The starting design is a 72-residue minibinder directed at a DNA methyltransferase, of which the sequence below may be a single domain.

Target sequence: MSSTNGKVLPRELYPTPLEVVDALISKLTVRPTDKFLEPCYGTGAIFEKIALPQSQKSFAEIEKGIDYLTTDFGTQDVIITNPPFSLTEEFIRKSLSELAPDGTMAYLQRVNYLGSKKRLPFWFEIGFPPKCPIIVPRPRFVGGGSDSCEYAWFIWDNGNRFDIPQGLSHIVSVGHEVAA

Starting design: MAELLEEVREFIKTDIQAKMKFLFAVETGPPGAKRRFIDYIKYRFGDNPEVVRFAESLLEERSEEYRRRRRR

Computed backbone of the complex, before any changes:
């Protein structure tokens, strides 16, 4: 699993870069009565930036004793997380089952997750995310190894809470925007 | 009507949220799961009693099949 001998630690051990989170949030409009869920709280990098009252926000985090896959959170209007890579398929399936009809969800994931041979049955069953902005520049995770990958936000957005085009696009991290 | 109900069947097969809500309701069976599935059907097709009854019948049929297989 994990090793320091020329290999990066498992992806799920690295905090989500704030500029990546900020870029997504800058495109997000929540509604006053929305309920928010973060299936994998991590360091709270995403959770703490969602502009809703604490009474409308919930999270799961295995390190805090809350296992998303075995906890019923009920219907949720907005679901955003950086999932544990080893459980990403299971997390997406559960989130899609819990999402309100006009709900919005966004999952941070490597772009190659869409094309890997191991994941062919999953994506042929699920279909690709309707909105898939690729993060530019390629993010580097604090404490990560020498390897970096293209990342995207995988977005399902019936409620159109994200000002992000359908299909493939780019999302520029905060602080890297091209001057007008 | 038959064309509309076939459209409902196709929607459950092809729309990922419909499919996940349907399968979750089949496997878990609690009222909340069924309600989320039916609400999603209404979101797509409106509050049409014939469509709702059909969607409920598909769910019951598949739930009964699922329970039968688990009892083996």
């Amino acid at each position: 699993m994990s090793s320091t001998n020329g290999k990066v630690l498992p992806r799920e051990l690295y905090p989500t870069p704030l500029e990546v989170v900020d870029a997504l949030i800058s495109k997000l409009t929540v509604r006053p009565t929305d309920k928010f869920l973060e299936p994998c709280y991590g360091t709270g990098a995403i959770f703490e930036k969602i502009a809703l009252p604490q009474s409308q926000k919930s999270f799961a985090e295995i390190e805090k004793g809350i296992d998303y896959l075995t906890t019923d959170f009920g219907t949720q209007d907005v679901i955003i997380t950086n999932p544990p890579f080893s459980l990403t398929e299971e997390f997406i399936r559960k989130s899609l089952s819990e999402l309100a009809p006009d709900g919005t969800m966004a999952y941070l994931q490597r772009v190659n997750y869409l094309g890997s041979k191991k994941r062919l049955p999953f994506w042929f069953e699920i279909g690709f995310p309707p909105k898939c902005p690729i993060i530019v520049p390629r993010p580097r995770f604090v404490g990560g190894g020498s390897d970096s990958c293209e990342y995207a936000w995988f977005i399902w957005d019936n409620g159109n809470r994200f000002d992000i085009p359908q299909g493939l696009s780019h999302i520029v991290s905060v602080g890297h925007e091209v001057a007008a | 009507m038959a064309e509309l109900l076939e459209e409902v069947r196709e929607f459950i097969k092809t729309d990922i949220q419909a499919k996940m809500k349907f399968l979750f309701a089949v496997e878990t069976g609690p009222p909340g799961a069924k309600r989320r599935f039916i609400d999603y059907i209404k979101y797509r097709f409106g509050d049409n009693p014939e469509v709702v009854r059909f969607a409920e019948s598909l769910l019951e049929e598949r739930s009964e099949e699922y329970r039968r297989r688990r009892r083996r």

All structures and outcomes here come from prediction, and none has been measured.

The binder meets the target through helices 2 and 3. On helix 2, I16, Q17, M20 and F24 lie against a helical surface made up of target R93, L96, S97 and I126. Binder K19 forms a salt bridge with target E125, and binder K21 hydrogen-bonds to the target backbone at L96 and L99. On helix 3, R36 reaches target T75, S97 and E98, while Y40 and Y43 face the target loops bearing P101, D102 and N158. Each variant is compared with the baseline, the best design up to that point.

## Variant 1: Y43K

Y43K places a lysine on helix 3, where the tyrosine rests against target P101, D102 and N158. The variant is predicted to be a worse binder and is set aside. It has no reliable pose, so its contacts are unknown. A flexible, positively charged side chain may suit this loop surface poorly, despite the nearby acidic D102.

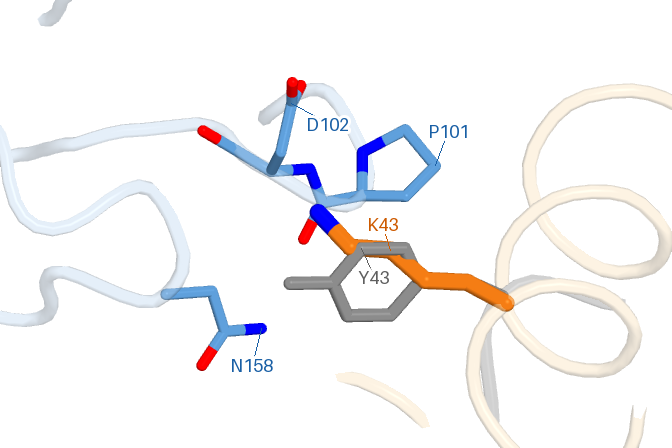
Y43K laid onto the baseline pose, with the old side chain in gray, the new one in orange and target P101, D102 and N158 in blue. The close-ups each come from a single predicted structure, whose polar contacts are dashed; the discussion ignores those that don't recur across predictions.

## Variant 2: I16W

I16W enlarges a helix 2 residue that touches target L96 and I126. The computed outcome is a loss of binding, and I16 stays. The variant cannot be placed on the target with confidence. Tryptophan is also hydrophobic, so the likely difficulty is fitting its broad, rigid ring into the available space.

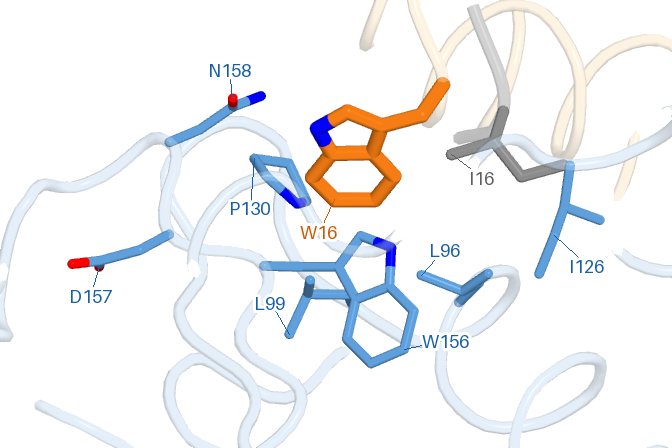
I16W with surrounding target residues, including L96, L99, I126 and W156.

## Variant 3: Y40F

Y40F removes the hydroxyl from a helix 3 tyrosine that lies against target P101 and hydrogen-bonds to target N158. The edit is modelled as neutral for binding and is not adopted. F40 keeps the P101 contact without the hydrogen bond, and binder F24 gains a contact with target R93. The hydroxyl apparently contributes little, or its loss is offset.

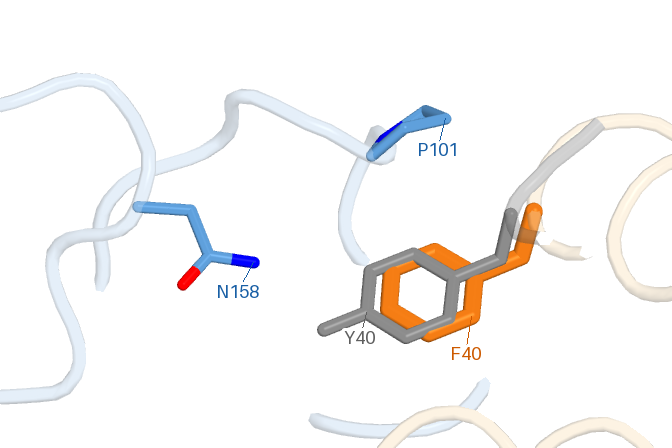
Y40F beside target P101 and N158.

## Variant 4: K21H and R36M

K21H replaces the helix 2 lysine that touches target S97 and bonds to the backbone of L96 and L99. R36M replaces the helix 3 arginine that contacts target T75 and E98 and bonds to the S97 backbone. Together they give a worse predicted binder, and neither is kept. No dependable pose emerges. Histidine has a shorter reach than lysine and methionine has no side-chain donor, so lost hydrogen bonds are a plausible cause, although the effects of the edits cannot be separated.

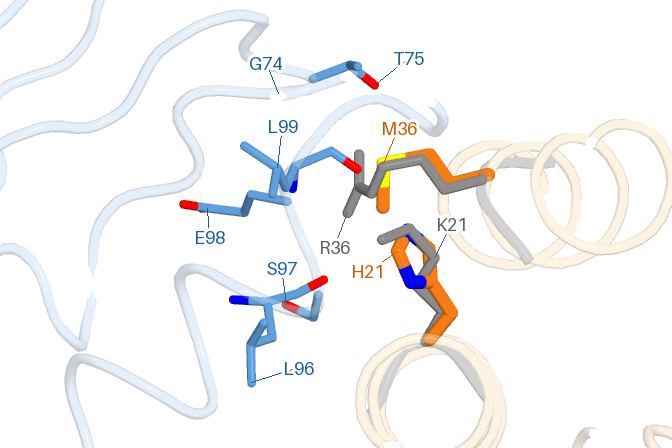
K21H and R36M laid onto the baseline pose, with target G74, T75 and L96 through L99.

## Variant 5: F24Y

F24Y adds a hydroxyl to the helix 2 ring that sits against target S97. The expected outcome is no real change in binding, and the baseline keeps F24. Y24 makes the same contact, which suggests that in this design the hydroxyl is accommodated without finding a useful partner.

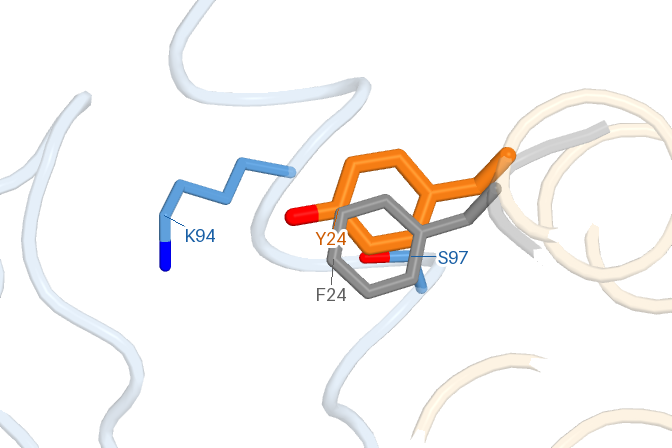
F24Y near target K94 and S97.

## Variant 6: K21T and Y43R

K21T shortens the residue that reaches the target backbone at L96 and L99, and Y43R replaces the ring lying on target P101, D102 and N158. The pair is predicted to destabilize binding and is dropped. The placement of the variant is uncertain. Threonine is probably too short to bond as lysine does, and arginine again brings positive charge to position 43, so either edit or both could be responsible.

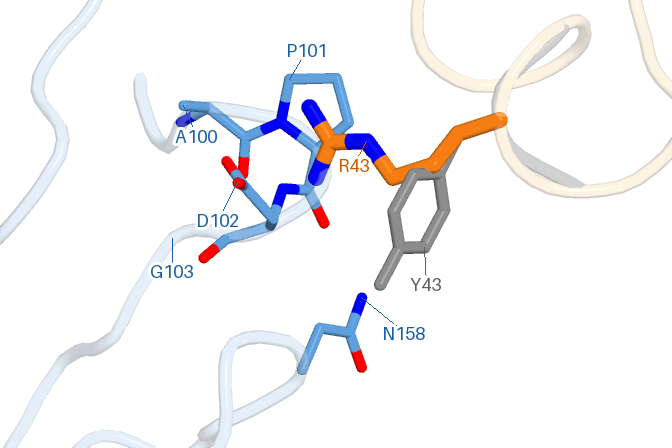
Y43R laid onto the baseline pose, with target A100 through G103 and N158.

## Variant 7: P30K and Y40H

P30K alters a binder loop residue with no persistent target contact, and Y40H alters the tyrosine that touches target P101 and bonds to N158. The prediction is a better binder, and both edits enter the baseline.

K30 makes no lasting contact either, while H40 stays on P101 without the N158 bond. Contacts also shift along helix 2. Binder Q17 moves from target L96 to L99 and bonds to the P101 backbone, binder K19 gains a bond to the target E125 backbone, and binder K21 loses its bond to target L96. A smaller ring at position 40 may let the helices settle differently, but replacing a loop proline could do so too, and neither edit can be credited alone.

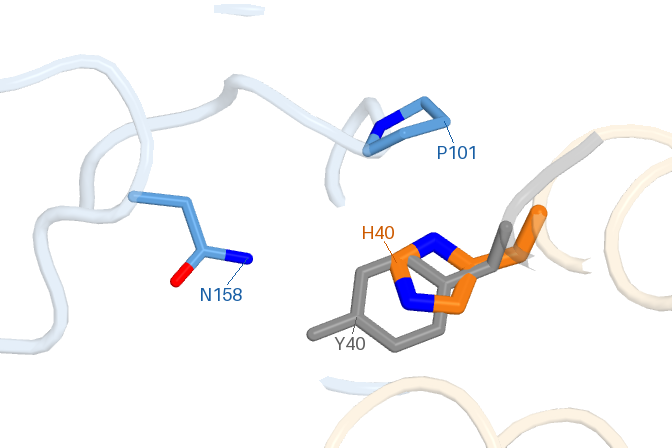
Y40H with target P101 and N158.

## Variant 8: D39G

D39G removes a helix 3 side chain that only grazes target P101. Computed binding is essentially unchanged, so D39 remains. G39 is just as peripheral, and binder K21 recovers its bond to the target L96 backbone. The aspartate appears to contribute little to the interface.

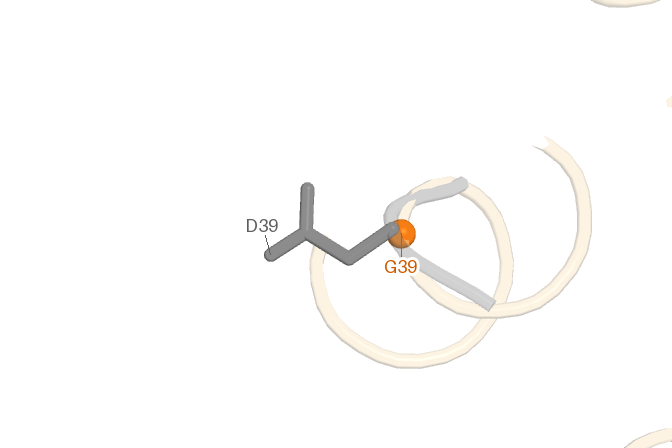
D39G, with no target residue close enough to be drawn.

## Variant 9: I16V

I16V trims a methyl group from the residue seated on target L96 and I126. The edit is modelled as strongly stabilizing for binding and is carried forward. V16 touches the same residues, so the contacts alone do not explain the size of the gain. Taken with I16W, the result suggests a tight site where a compact hydrophobic side chain lets helix 2 fit more comfortably.

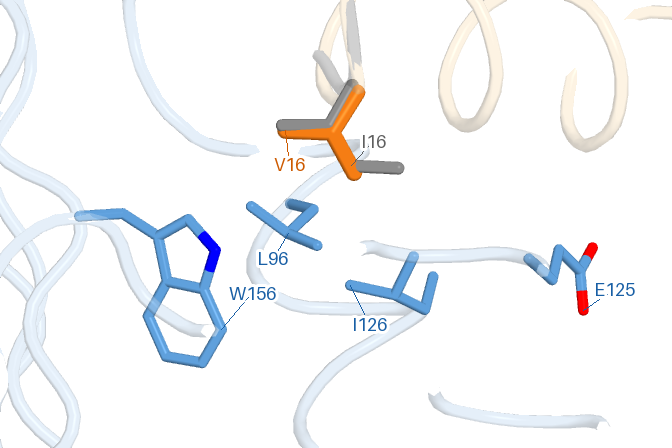
I16V among target L96, E125, I126 and W156.

## Variant 10: Y43K

Y43K is now made in a baseline whose tyrosine contacts target P101 and D102. The variant is expected to be a far worse binder and is discarded. K43 still reaches P101, but it loses D102 and forms no salt bridge with it. As in variant 1, a long cationic side chain seems unsuitable here. An opposite charge nearby does not guarantee a pairing.

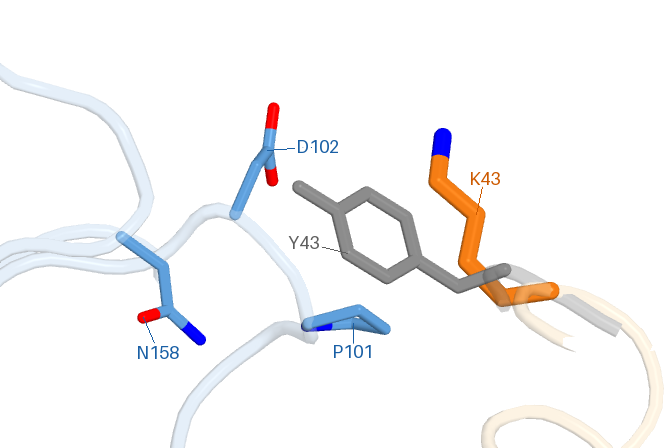
Y43K facing target P101, D102 and N158.

## Variant 11: K21M

K21M puts an uncharged chain of similar length in place of the lysine that touches target S97 and bonds to the L99 backbone. The predicted outcome is a large loss of binding, and K21 is retained. No trustworthy pose is obtained. Methionine cannot donate a side-chain hydrogen bond to a backbone carbonyl, which points to the lysine's amino group as the important feature.

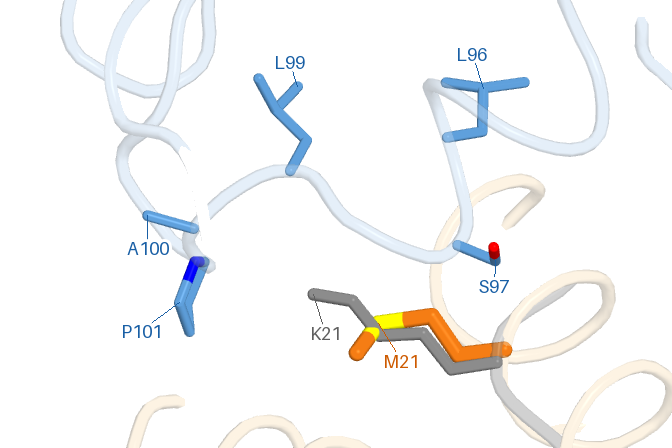
K21M laid onto the baseline pose, with target L96, S97, L99, A100 and P101.

## Variant 12: K21R

K21R changes the same lysine, with its contacts to target S97 and L99, while preserving the positive charge. The edit is computed to be strongly destabilizing for binding, and the baseline stands.

R21 keeps both the S97 contact and the L99 bond. Binder Q17 trades its packing against target L99 for hydrogen bonds to the L99 backbone and N158, binder F24 gains target K94, and binder Y43 loses target D102. These mixed changes do not clearly explain the loss. The larger guanidinium group may satisfy the same backbone site only by disturbing the fit around it.

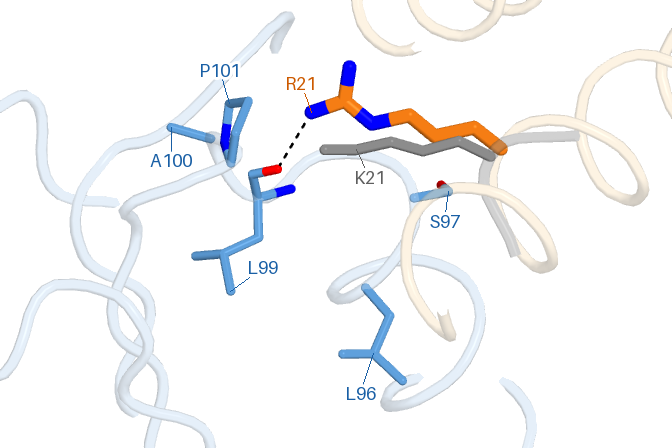
K21R alongside target L96, S97, L99, A100 and P101.

## Variant 13: F22L

F22L substitutes a smaller hydrophobic residue at a helix 2 position that has no sustained contact with the target. The variant is predicted to bind better and becomes the baseline. L22 does not engage the target steadily either, but binder F24 now lies against target R93 and K94 as well as S97. The effect is probably indirect, with altered packing inside the binder changing how helix 2 presents F24.

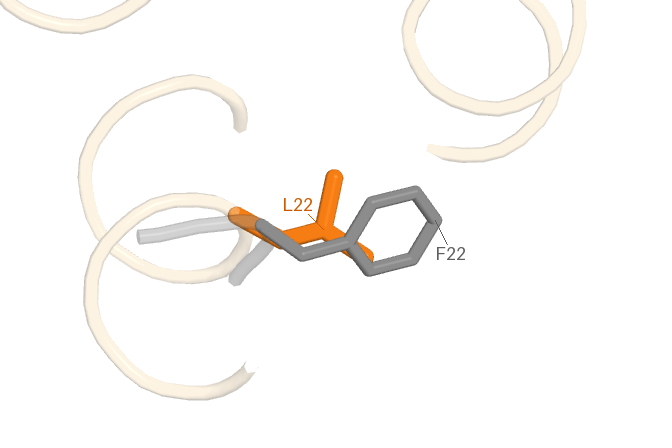
F22L, with no target residue near enough to be shown.

## Variant 14: M20A

M20A cuts back a helix 2 methionine that spans target R93, L96, S97, E125 and I126. The modelled outcome is a large loss of binding, so M20 stays. A20 reaches only L96, and binder F24 loses target R93. Binder K21 and R36 gain bonds to the target backbone at L96 and S97, respectively. These evidently fail to make up for a long, adaptable nonpolar chain that fills the middle of the interface.

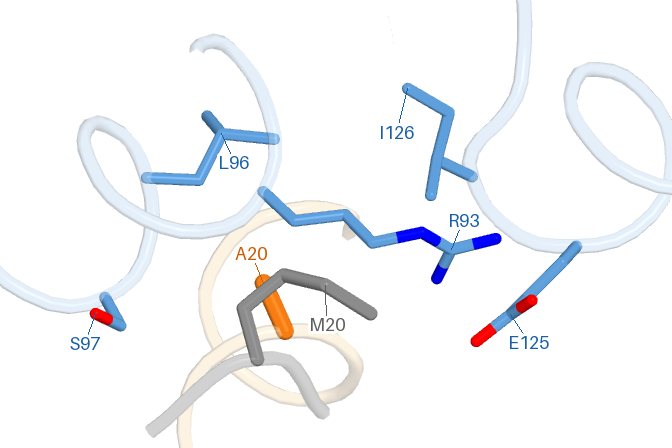
M20A opposite target R93, L96, S97, E125 and I126.

## Variant 15: Y43S

Y43S puts a small polar residue in place of the tyrosine, which in this baseline rests on target P101. The edit is predicted to be neutral for binding and is not taken up. S43 still touches P101. The ring therefore seems dispensable in this design, and the earlier losses with lysine more likely reflect the residue introduced than the one removed.

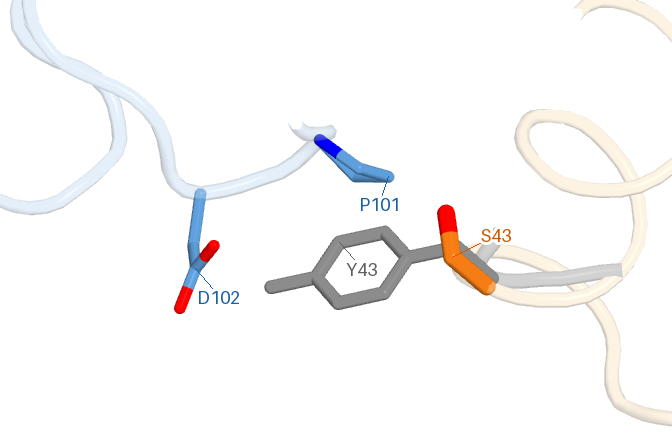
Y43S next to target P101 and D102.

## Variant 16: F24Y

F24Y is made in a baseline where the phenylalanine contacts target R93, K94 and S97. The result is a far worse predicted binder, and F24 is kept. Y24 holds K94 and S97 but loses R93. Binder M20 also loses target S97, while binder R36 gains a bond to that residue's backbone. The same edit is neutral in variant 5, so the more fully engaged ring may no longer have room for a hydroxyl. Tolerance seen in one background need not carry over to another.

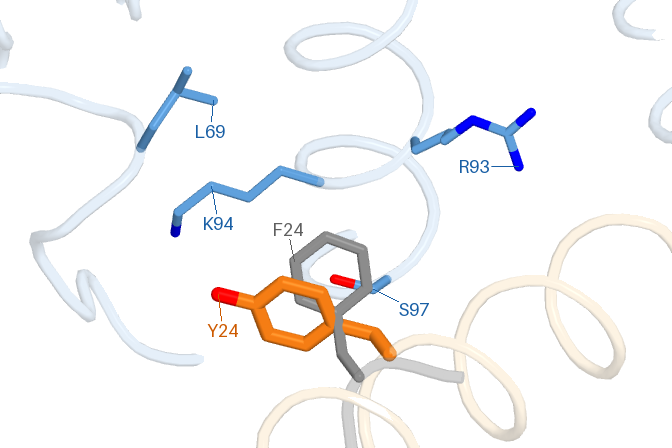
F24Y with target L69, R93, K94 and S97.

## Variant 17: K19Q

K19Q shortens and neutralizes the helix 2 lysine that bonds to the backbone of target E125. The computed outcome is a loss of binding, and the edit is rejected. Q19 only brushes E125, and the hydrogen bond is gone. Both reach and positive charge probably help beside this acidic residue.

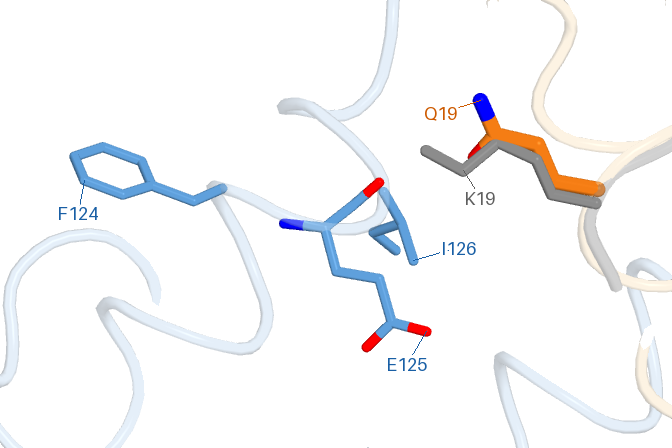
K19Q near target F124, E125 and I126.

## Variant 18: M20D and G32N

M20D introduces an acid where methionine contacts target R93, L96, S97, E125 and I126, and G32N changes a helix 3 glycine with no consistent target contact. The combination is expected to destabilize binding greatly and is not retained. Its pose cannot be assigned reliably. Burying a short, charged side chain against L96 and I126 is a likely cause, in keeping with M20A, though a contribution from G32N cannot be excluded.

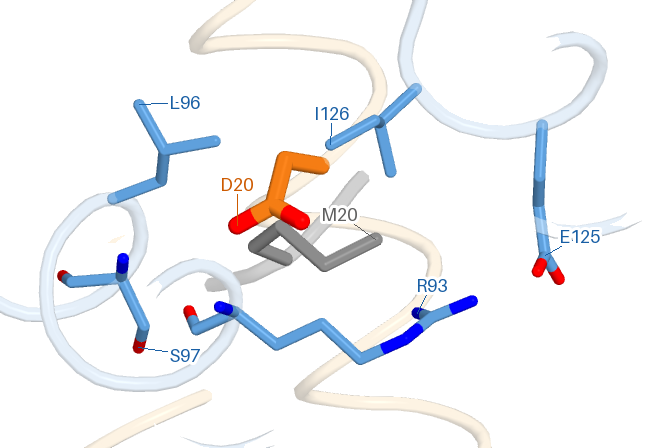
M20D with target R93, L96, S97, E125 and I126.

## The resulting design

The best design overall is variant 13, which carries I16V, F22L, P30K and Y40H. It is predicted to bind far better than the starting design, and its interface is modelled with confidence.

Final design: MAELLEEVREFIKTDVQAKMKLLFAVETGKPGAKRRFIDHIKYRFGDNPEVVRFAESLLEERSEEYRRRRRR

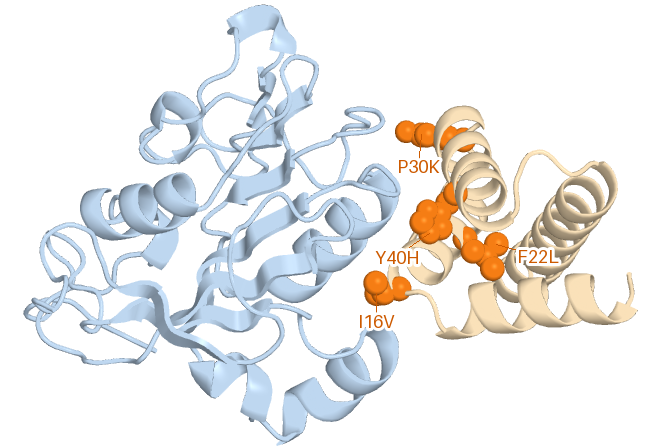
The whole final complex, with the target in pale blue, the binder in pale orange and the side chains that differ from the start as orange spheres.

## What the target favors

The predictions favor an interface carried by binder helix 2, with nonpolar side chains closely matched in size to their sites. Position 16 does best with a compact valine against target L96 and I126. Position 20 favors a long methionine bridging target R93, L96, S97, E125 and I126, and position 24 favors phenylalanine across target R93, K94 and S97. Around this core, lysines at 19 and 21 bond to the target backbone at E125 and L99, respectively, and even arginine is a poor substitute at 21. Binder Q17 touches target L99 and bonds to the A100 and P101 backbone, although no variant tests it. Leucine is preferred to phenylalanine at 22, apparently through an indirect effect.

Helix 3 appears more tolerant. Position 40 accepts several rings against target P101 and does not need the tyrosine hydroxyl, while position 43 accepts tyrosine or serine. Binder R36 ends up salt-bridged to target D72 and resting on E98, but its own contribution is never isolated. The predictions argue against bulk at 16, a short or acidic residue at 20, replacement of the lysines at 19 and 21, a hydroxyl on the fully engaged ring at 24, and a long, positively charged side chain at 43.